Shaping a nanobody to a helical face of a DUF2249 protein

The site on this DUF2249 domain-containing protein from Duganella poses a problem of mixed chemistry. Its helices present greasy side chains next to charged and polar ones, so a binder must cover the former without stranding the latter away from water.

The target sequence: MNSALAPGASSRLLDVGGLEPPEPMVRILEALDTLAPPERLRVLIDREPVPLYRILLRNGYQYHSAVTDEQRYQVTIWLADGA

The starting binder, a 117-residue nanobody: QVQLVESGGGLVQPGGSLRLSCAASRSDLILYTVGWYRQAPGKERESVASHGLRRGINYADSVKGRFTISRDNAKNTVYLQMNSLKPEDTAVYYCTTKDLLTGRESWGQGTQVTVSS

Backbone model:
Amino acid sequence: MNSALAPGASSRLLDVGGLEPPEPMVRILEALDTLAPPERLRVLIDREPVPLYRILLRNGYQYHSAVTDEQRYQVTIWLADGA
Amino acid sequence: QVQLVESGGGLVQPGGSLRLSCAASRSDLILYTVGWYRQAPGKERESVASHGLRRGINYADSVKGRFTISRDNAKNTVYLQMNSLKPEDTAVYYCTTKDLLTGRESWGQGTQVTVSS
């Protein structure tokens, strides 16, 4: 069983496709402000958000990034244990 | 480039309270770690409180339990509630931001807090 969406886990979808900078970043950071374990945030975004990754790691989050069938990126984000 | 304007300073008796406000414009506060610094006459600037995204809220030892930082991202405003004020809290208080991406800092012009009988 893939643990990305294990039974009992919750996730919130945030689609920031089509938005102009800095709006994707603003929306993502606003969502992260309320994110709490065991909830995960799934972000759909048009370009790989490389600058976001450093912010995530520095602030106790972990993430998994993947390219979707639609040539977009899905970044799944959660708080690391002990963060 | 974010602009910061402090308000709420003034003269207060020991044991009193003040609430400082910092209005941000030209950018969204969610993009920043926010904080308060103070500088007393003849002393170096010191961090009083900070409020980051994940790093939480931090206070200088000298103000813990007496001061509370908060932020209202919808109103683009940072607050510092100062209770049980002491004469040694007398200083110019500065609102600060640190860009989450670049680390670039911005500072307000400061507001004077004076704690005296």

All structures here are predicted, and every effect on binding is judged by computation rather than measured. Numbering runs sequentially along each chain, not by an antibody scheme. Each mutant is made from the working design, the best binder so far, and compared with it.

We begin with L53S, in CDR2, where leucine packs against the target's Leu29, Asn59 and Tyr61. L53S is predicted to render the binder far less potent, and no reliable pose emerges. Serine is probably too small and polar to cover this patch.

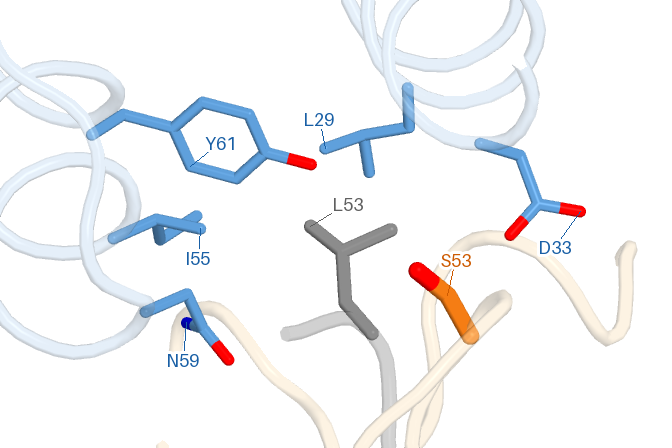
L53S overlaid on the earlier pose near target Leu29, Asn59 and Tyr61, with the old side chain gray, the new one orange and target residues blue. The close-ups each come from a single predicted structure, whose polar contacts are dashed; the text goes by what most predictions agree on, which may be fewer bonds.

R104K changes a CDR3 arginine that has no lasting contact with the target. If it is made, the binder is expected to bind about equally well. Lysine keeps the charge and makes no steady contact either, and the mutation is not kept.

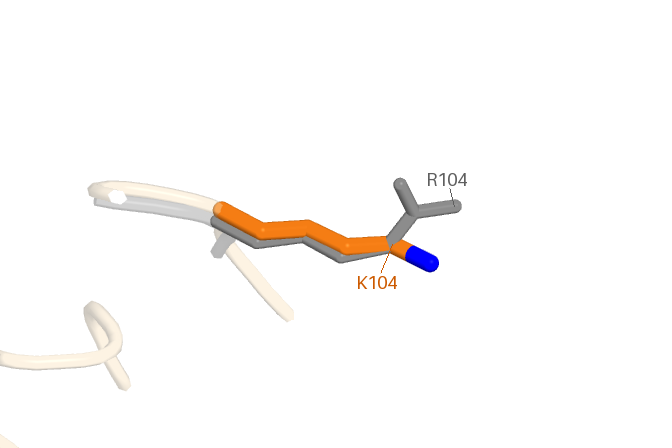
R104K, with no target residue near enough to draw.

L31F, L53V and L101N alter a leucine in each binding loop. The first rests on target Met25 and Val26, the second on Leu29, Asn59 and Tyr61, and the third on Pro51 and Ile55. The computed effect on engagement is a large reduction, with no dependable pose. Shortening one greasy contact and making another polar could each contribute.

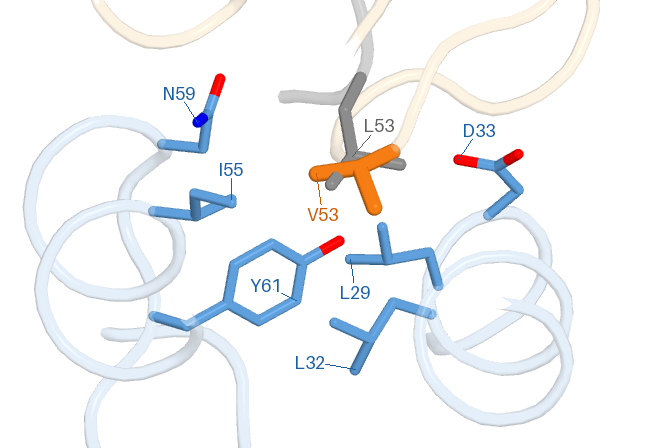
L53V among target Leu29, Ile55, Asn59 and Tyr61.

L31M and L53V revisit two of those leucines, joined by R54I at an arginine that grazes target Tyr61 and Leu79. In this mutant, interaction is predicted to be strongly disfavoured, and the binder cannot be placed with confidence. Valine at 53 is again a suspect, though it is never tested alone.

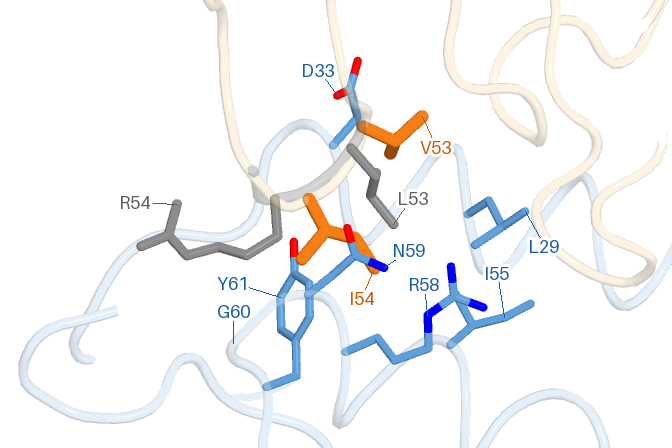
R54I and L53V laid onto the earlier pose, near target Leu29, Asn59 and Tyr61.

G56N adds a side chain to a CDR2 position with no steady target contact. Predicted binding improves, and this mutant becomes the working design. The asparagine brushes target Asn59. Its amide suits that polar neighbour, although so light a touch does not fully explain the gain.

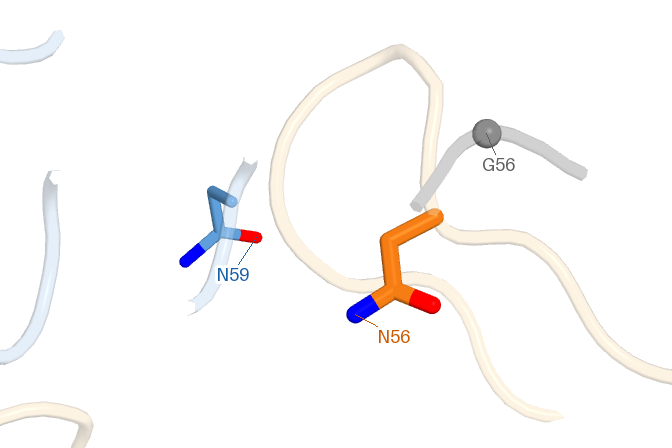
G56N beside target Asn59.

L31N, L53A and N56R replace the leucine now on target Pro22, Met25 and Val26, the leucine on Leu29 and Asn59, and the new asparagine. Together they are predicted to make the binder much less potent, leaving its pose uncertain. Removing nonpolar surface from two loops is the likely cost.

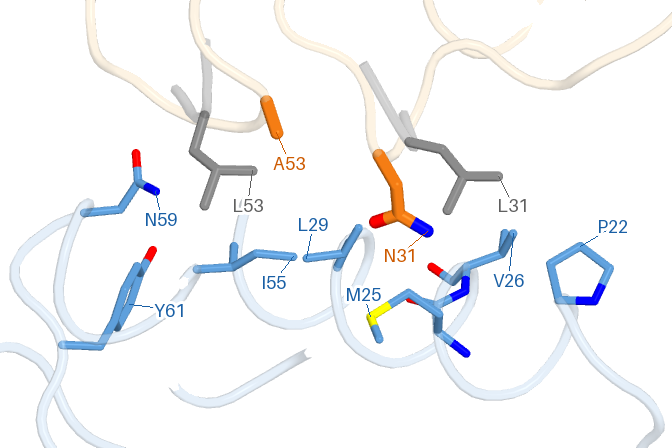
L31N and L53A overlaid on the earlier pose, near target Met25, Val26, Leu29 and Asn59.

R54W, R55G and L101G change arginines that graze target Asp33 and pack on Ala83, respectively, and the leucine on Pro51 and Ile55. If these are made, the binder is expected to bind far worse. No trustworthy pose results. The glycines may remove packing and loosen the loops, but the three effects cannot be separated.

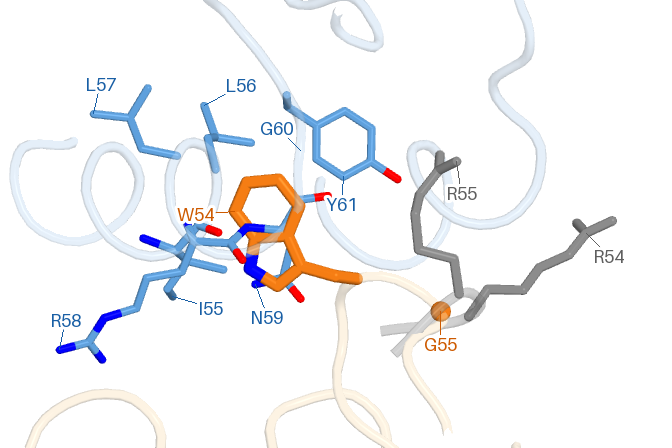
R54W and R55G laid onto the earlier pose, near target Arg58, Asn59 and Tyr61.

I30L and L100I swap isomers at residues touching target Val26 and Leu29, and target Ile55, respectively. Modelled engagement falls sharply, and the complex is no longer confidently placed. Both residues are as greasy as before, which suggests that side-chain branching matters at one position or both.

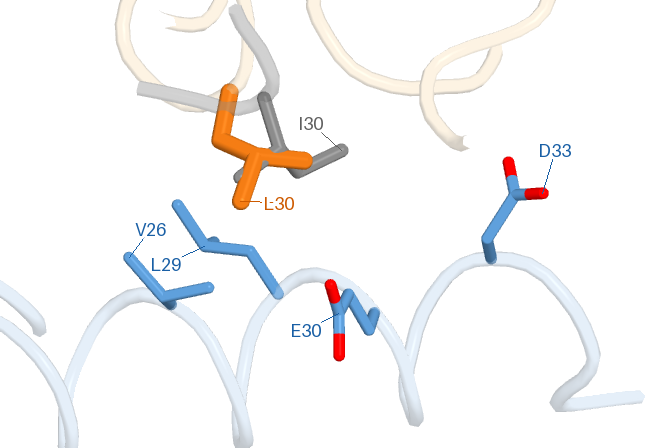
I30L near target Val26, Leu29, Glu30 and Asp33.

D28L and R55K replace an aspartate lying on target Val26 and the arginine on Ala83. With this pair, interaction is predicted to be disfavoured. Leu28 still packs on the valine, while Lys55 has no steady contact. That lost contact may be the cost, and extra greasiness at 28 does not appear to make up for it.

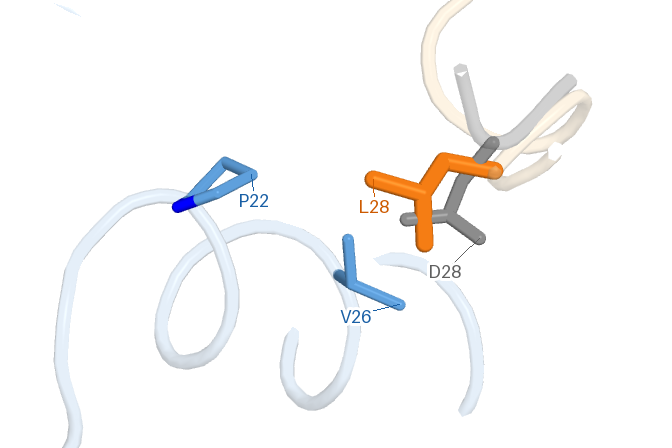
D28L near target Pro22 and Val26.

L31E and L100Y change the leucine on target Pro22, Met25 and Val26 and the one on Ile55. Predicted binding is severely impaired, without a credible pose. A carboxylate would be costly to bury on that nonpolar patch, and the tyrosine may also fit poorly.

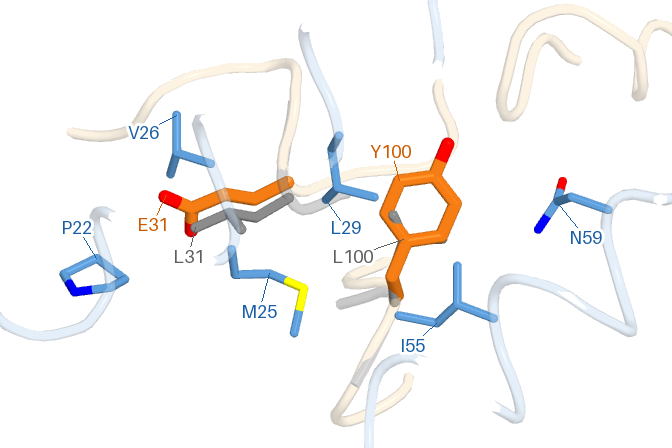
L31E and L100Y near target Pro22, Met25, Val26 and Ile55.

R54K and L101F replace the arginine grazing target Asp33 and the leucine on Pro51 and Ile55. The pair renders the binder more potent in the prediction, and both enter the working design. Lys54 packs on target Asp33 and hydrogen bonds to its backbone. Phe101 keeps the leucine's partners and reaches target Met25 and Leu29, though binder Leu100 loosens its hold on Ile55. The ring plausibly bridges the two helices, but either mutation may drive the gain.

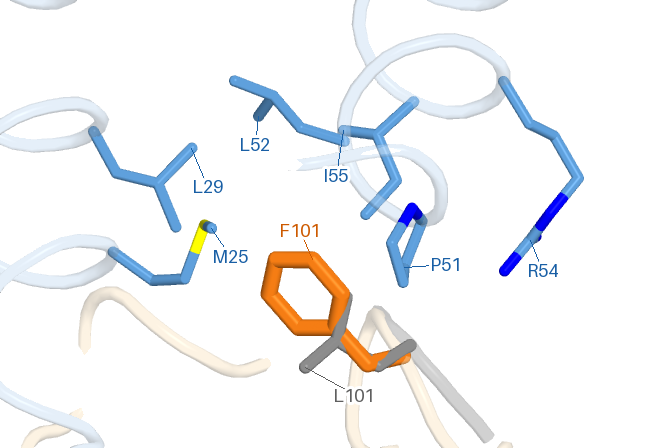
L101F among target Met25, Leu29, Pro51 and Ile55.

D28G, N56R and L100R alter the aspartate on target Val26, the asparagine brushing Asn59, and a leucine now only skimming Leu29, Arg54 and Ile55. If they are made, the binder is expected to bind worse. Gly28 hardly reaches the valine, but Arg56 packs on target Asn59, Arg100 packs on Ile55, and the backbone of binder Lys54 gains a hydrogen bond to Asp33. These contacts do not explain the decline. Added positive charge near target Arg54 and Arg58 is one possibility.

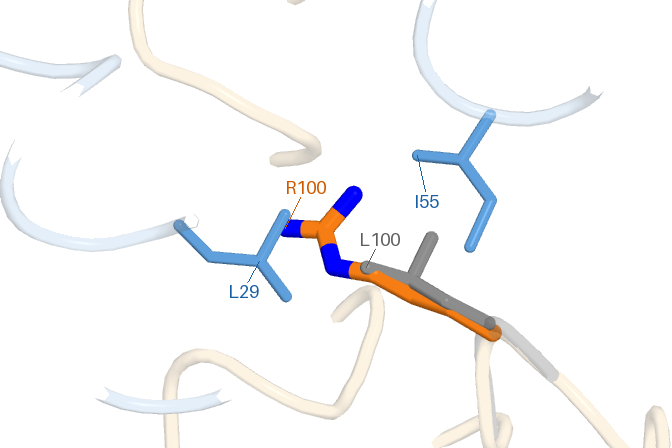
L100R beside target Leu29 and Ile55.

D28N, L31W and R55Y change the aspartate on target Val26, the leucine on Pro22, Met25 and Val26, and an arginine now on Leu79. Computed engagement improves, and all three are carried forward. Trp31 extends the leucine's coverage to target Leu29. Tyr55 packs on Pro37 and Leu79 and hydrogen bonds to the backbone of Leu35, while binder Asn56 and the backbone of Leu53 hydrogen bond to target Asn59. Leu53 also packs on target Tyr61. Binder Asn28 and Ile30 let go of target Val26, and Phe101 of Leu29. Broader aromatic packing and a better-seated CDR2 probably outweigh those losses.

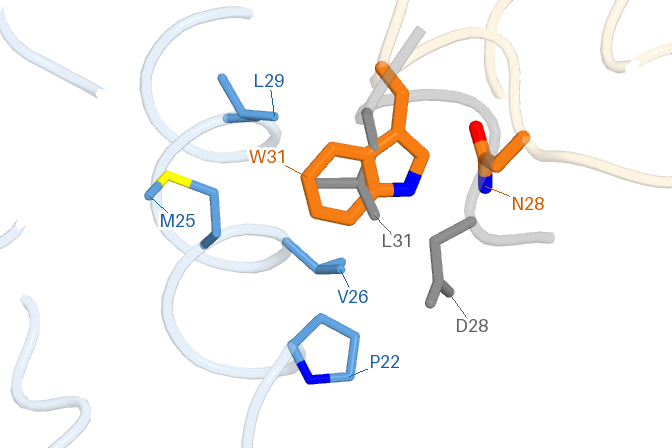
L31W and D28N near target Pro22, Met25, Val26 and Leu29.

I30P and L53S replace the isoleucine on target Leu29 and Glu30 and the leucine on Asn59 and Tyr61. Interaction is predicted to be heavily disfavoured, and no convincing pose is found. Serine alone had this effect earlier, so it may suffice here, though proline could also distort CDR1.

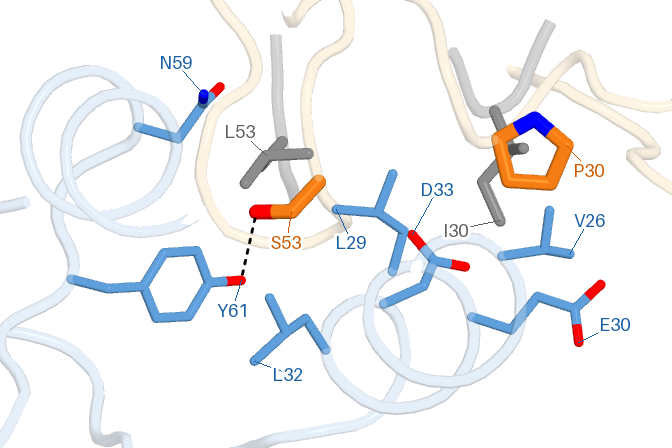
L53S and I30P near target Leu29, Glu30, Asn59 and Tyr61.

W31L and K54R restore two starting residues, replacing the tryptophan spanning target Pro22 to Leu29 and the lysine bonded to the backbone of Asp33. Predicted binding is roughly preserved, and the working design stays as it is. Leu31 touches only target Val26, but Arg54 bonds to the backbones of Asp33 and Leu35, and binder Leu53 regains Leu29. Gains may offset losses, or both positions may simply accept either residue.

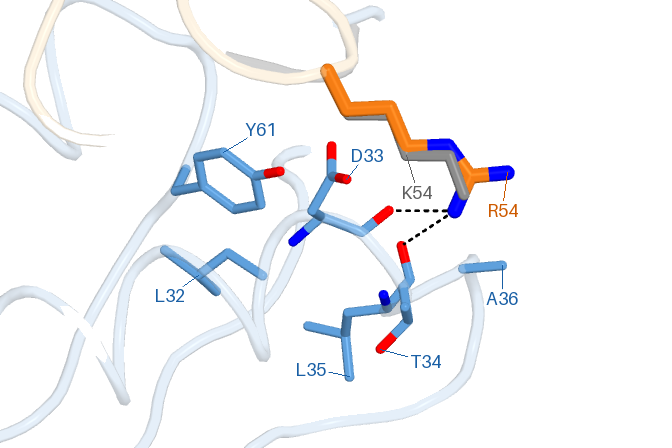
K54R near target Asp33, Thr34 and Leu35.

G103E changes a CDR3 glycine with no steady target contact. It is predicted to render the binder more potent, and it joins the working design. The glutamate forms a salt bridge with target Arg58. Because the mutation is made alone the credit is its own, and charge pairing at the rim of the interface is the likely reason.

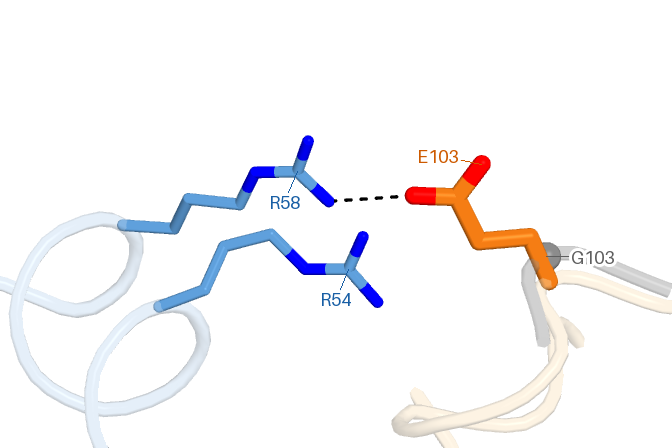
G103E near target Arg54 and Arg58.

G52I, L100P and F101G replace a glycine grazing target Asn59, the leucine on Leu29 and Ile55, and the phenylalanine on Met25, Leu29, Pro51 and Ile55, whose backbone bonds to target Arg54. If these are made, the binder is expected to bind much worse, and it finds no well-defined pose. CDR3 probably loses its nonpolar anchor, and isoleucine may crowd CDR2.

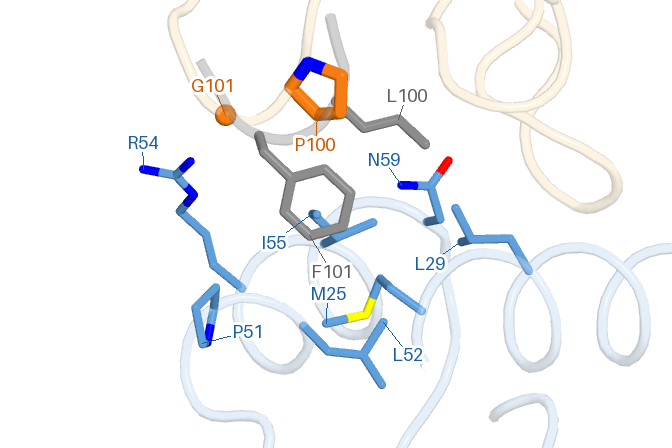
F101G and L100P overlaid on the earlier pose, near target Met25, Leu29, Pro51 and Ile55.

W31L, Y55I and F101R replace that phenylalanine, the tryptophan spanning target Pro22 to Leu29, and the tyrosine on Leu35, Pro37 and Leu79. Modelled engagement is greatly reduced. Leu31 no longer reaches target Leu29, and Ile55 of the binder packs on Gly60 and Leu79 without the tyrosine's hydrogen bond. Arg101 keeps the backbone bond but packs only on target Met25. Among other shifts, binder Lys54 moves from target Asp33 to Leu35, and Leu100 leaves Leu29. Since W31L was tolerated alongside K54R, the changes at 55 and 101 are the likelier causes.

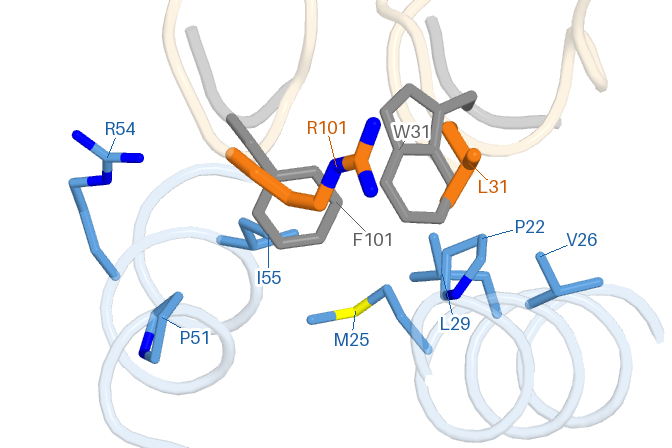
F101R and W31L near target Met25, Val26, Leu29, Pro51 and Ile55.

The best design overall is the G103E mutant, which also carries D28N, L31W, R54K, R55Y, G56N and L101F. It is predicted to bind far better than the start, with a confidently modelled interface.

Its sequence: QVQLVESGGGLVQPGGSLRLSCAASRSNLIWYTVGWYRQAPGKERESVASHGLKYNINYADSVKGRFTISRDNAKNTVYLQMNSLKPEDTAVYYCTTKDLFTERESWGQGTQVTVSS

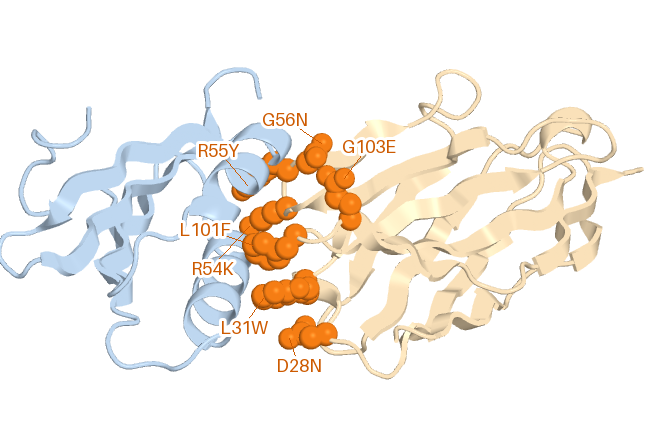
The final complex, with the target pale blue, the binder pale orange and side chains that differ from the start as orange spheres.

For this target, the predictions favor large nonpolar side chains over the patch formed by its Pro22, Met25, Val26, Leu29, Pro51 and Ile55. The binder supplies Ile30, tryptophan or leucine at 31, Leu100 and Phe101. They also favor keeping binder Leu53 against target Asn59 and Tyr61, the one position where a lone mutation undoes the pose.

Around that core, the predictions favor polar partners: lysine or arginine at binder position 54 for the backbone of target Asp33, tyrosine at 55 for Leu35, Pro37 and Leu79, asparagine at 56 for Asn59, and glutamate at 103 for Arg58. Only the last two are supported by mutations made alone. The predictions argue against shrinking Leu53 and, on evidence from combined mutations, against small, polar or charged residues or proline in the greasy core. Even an isomer swap there should not be assumed harmless.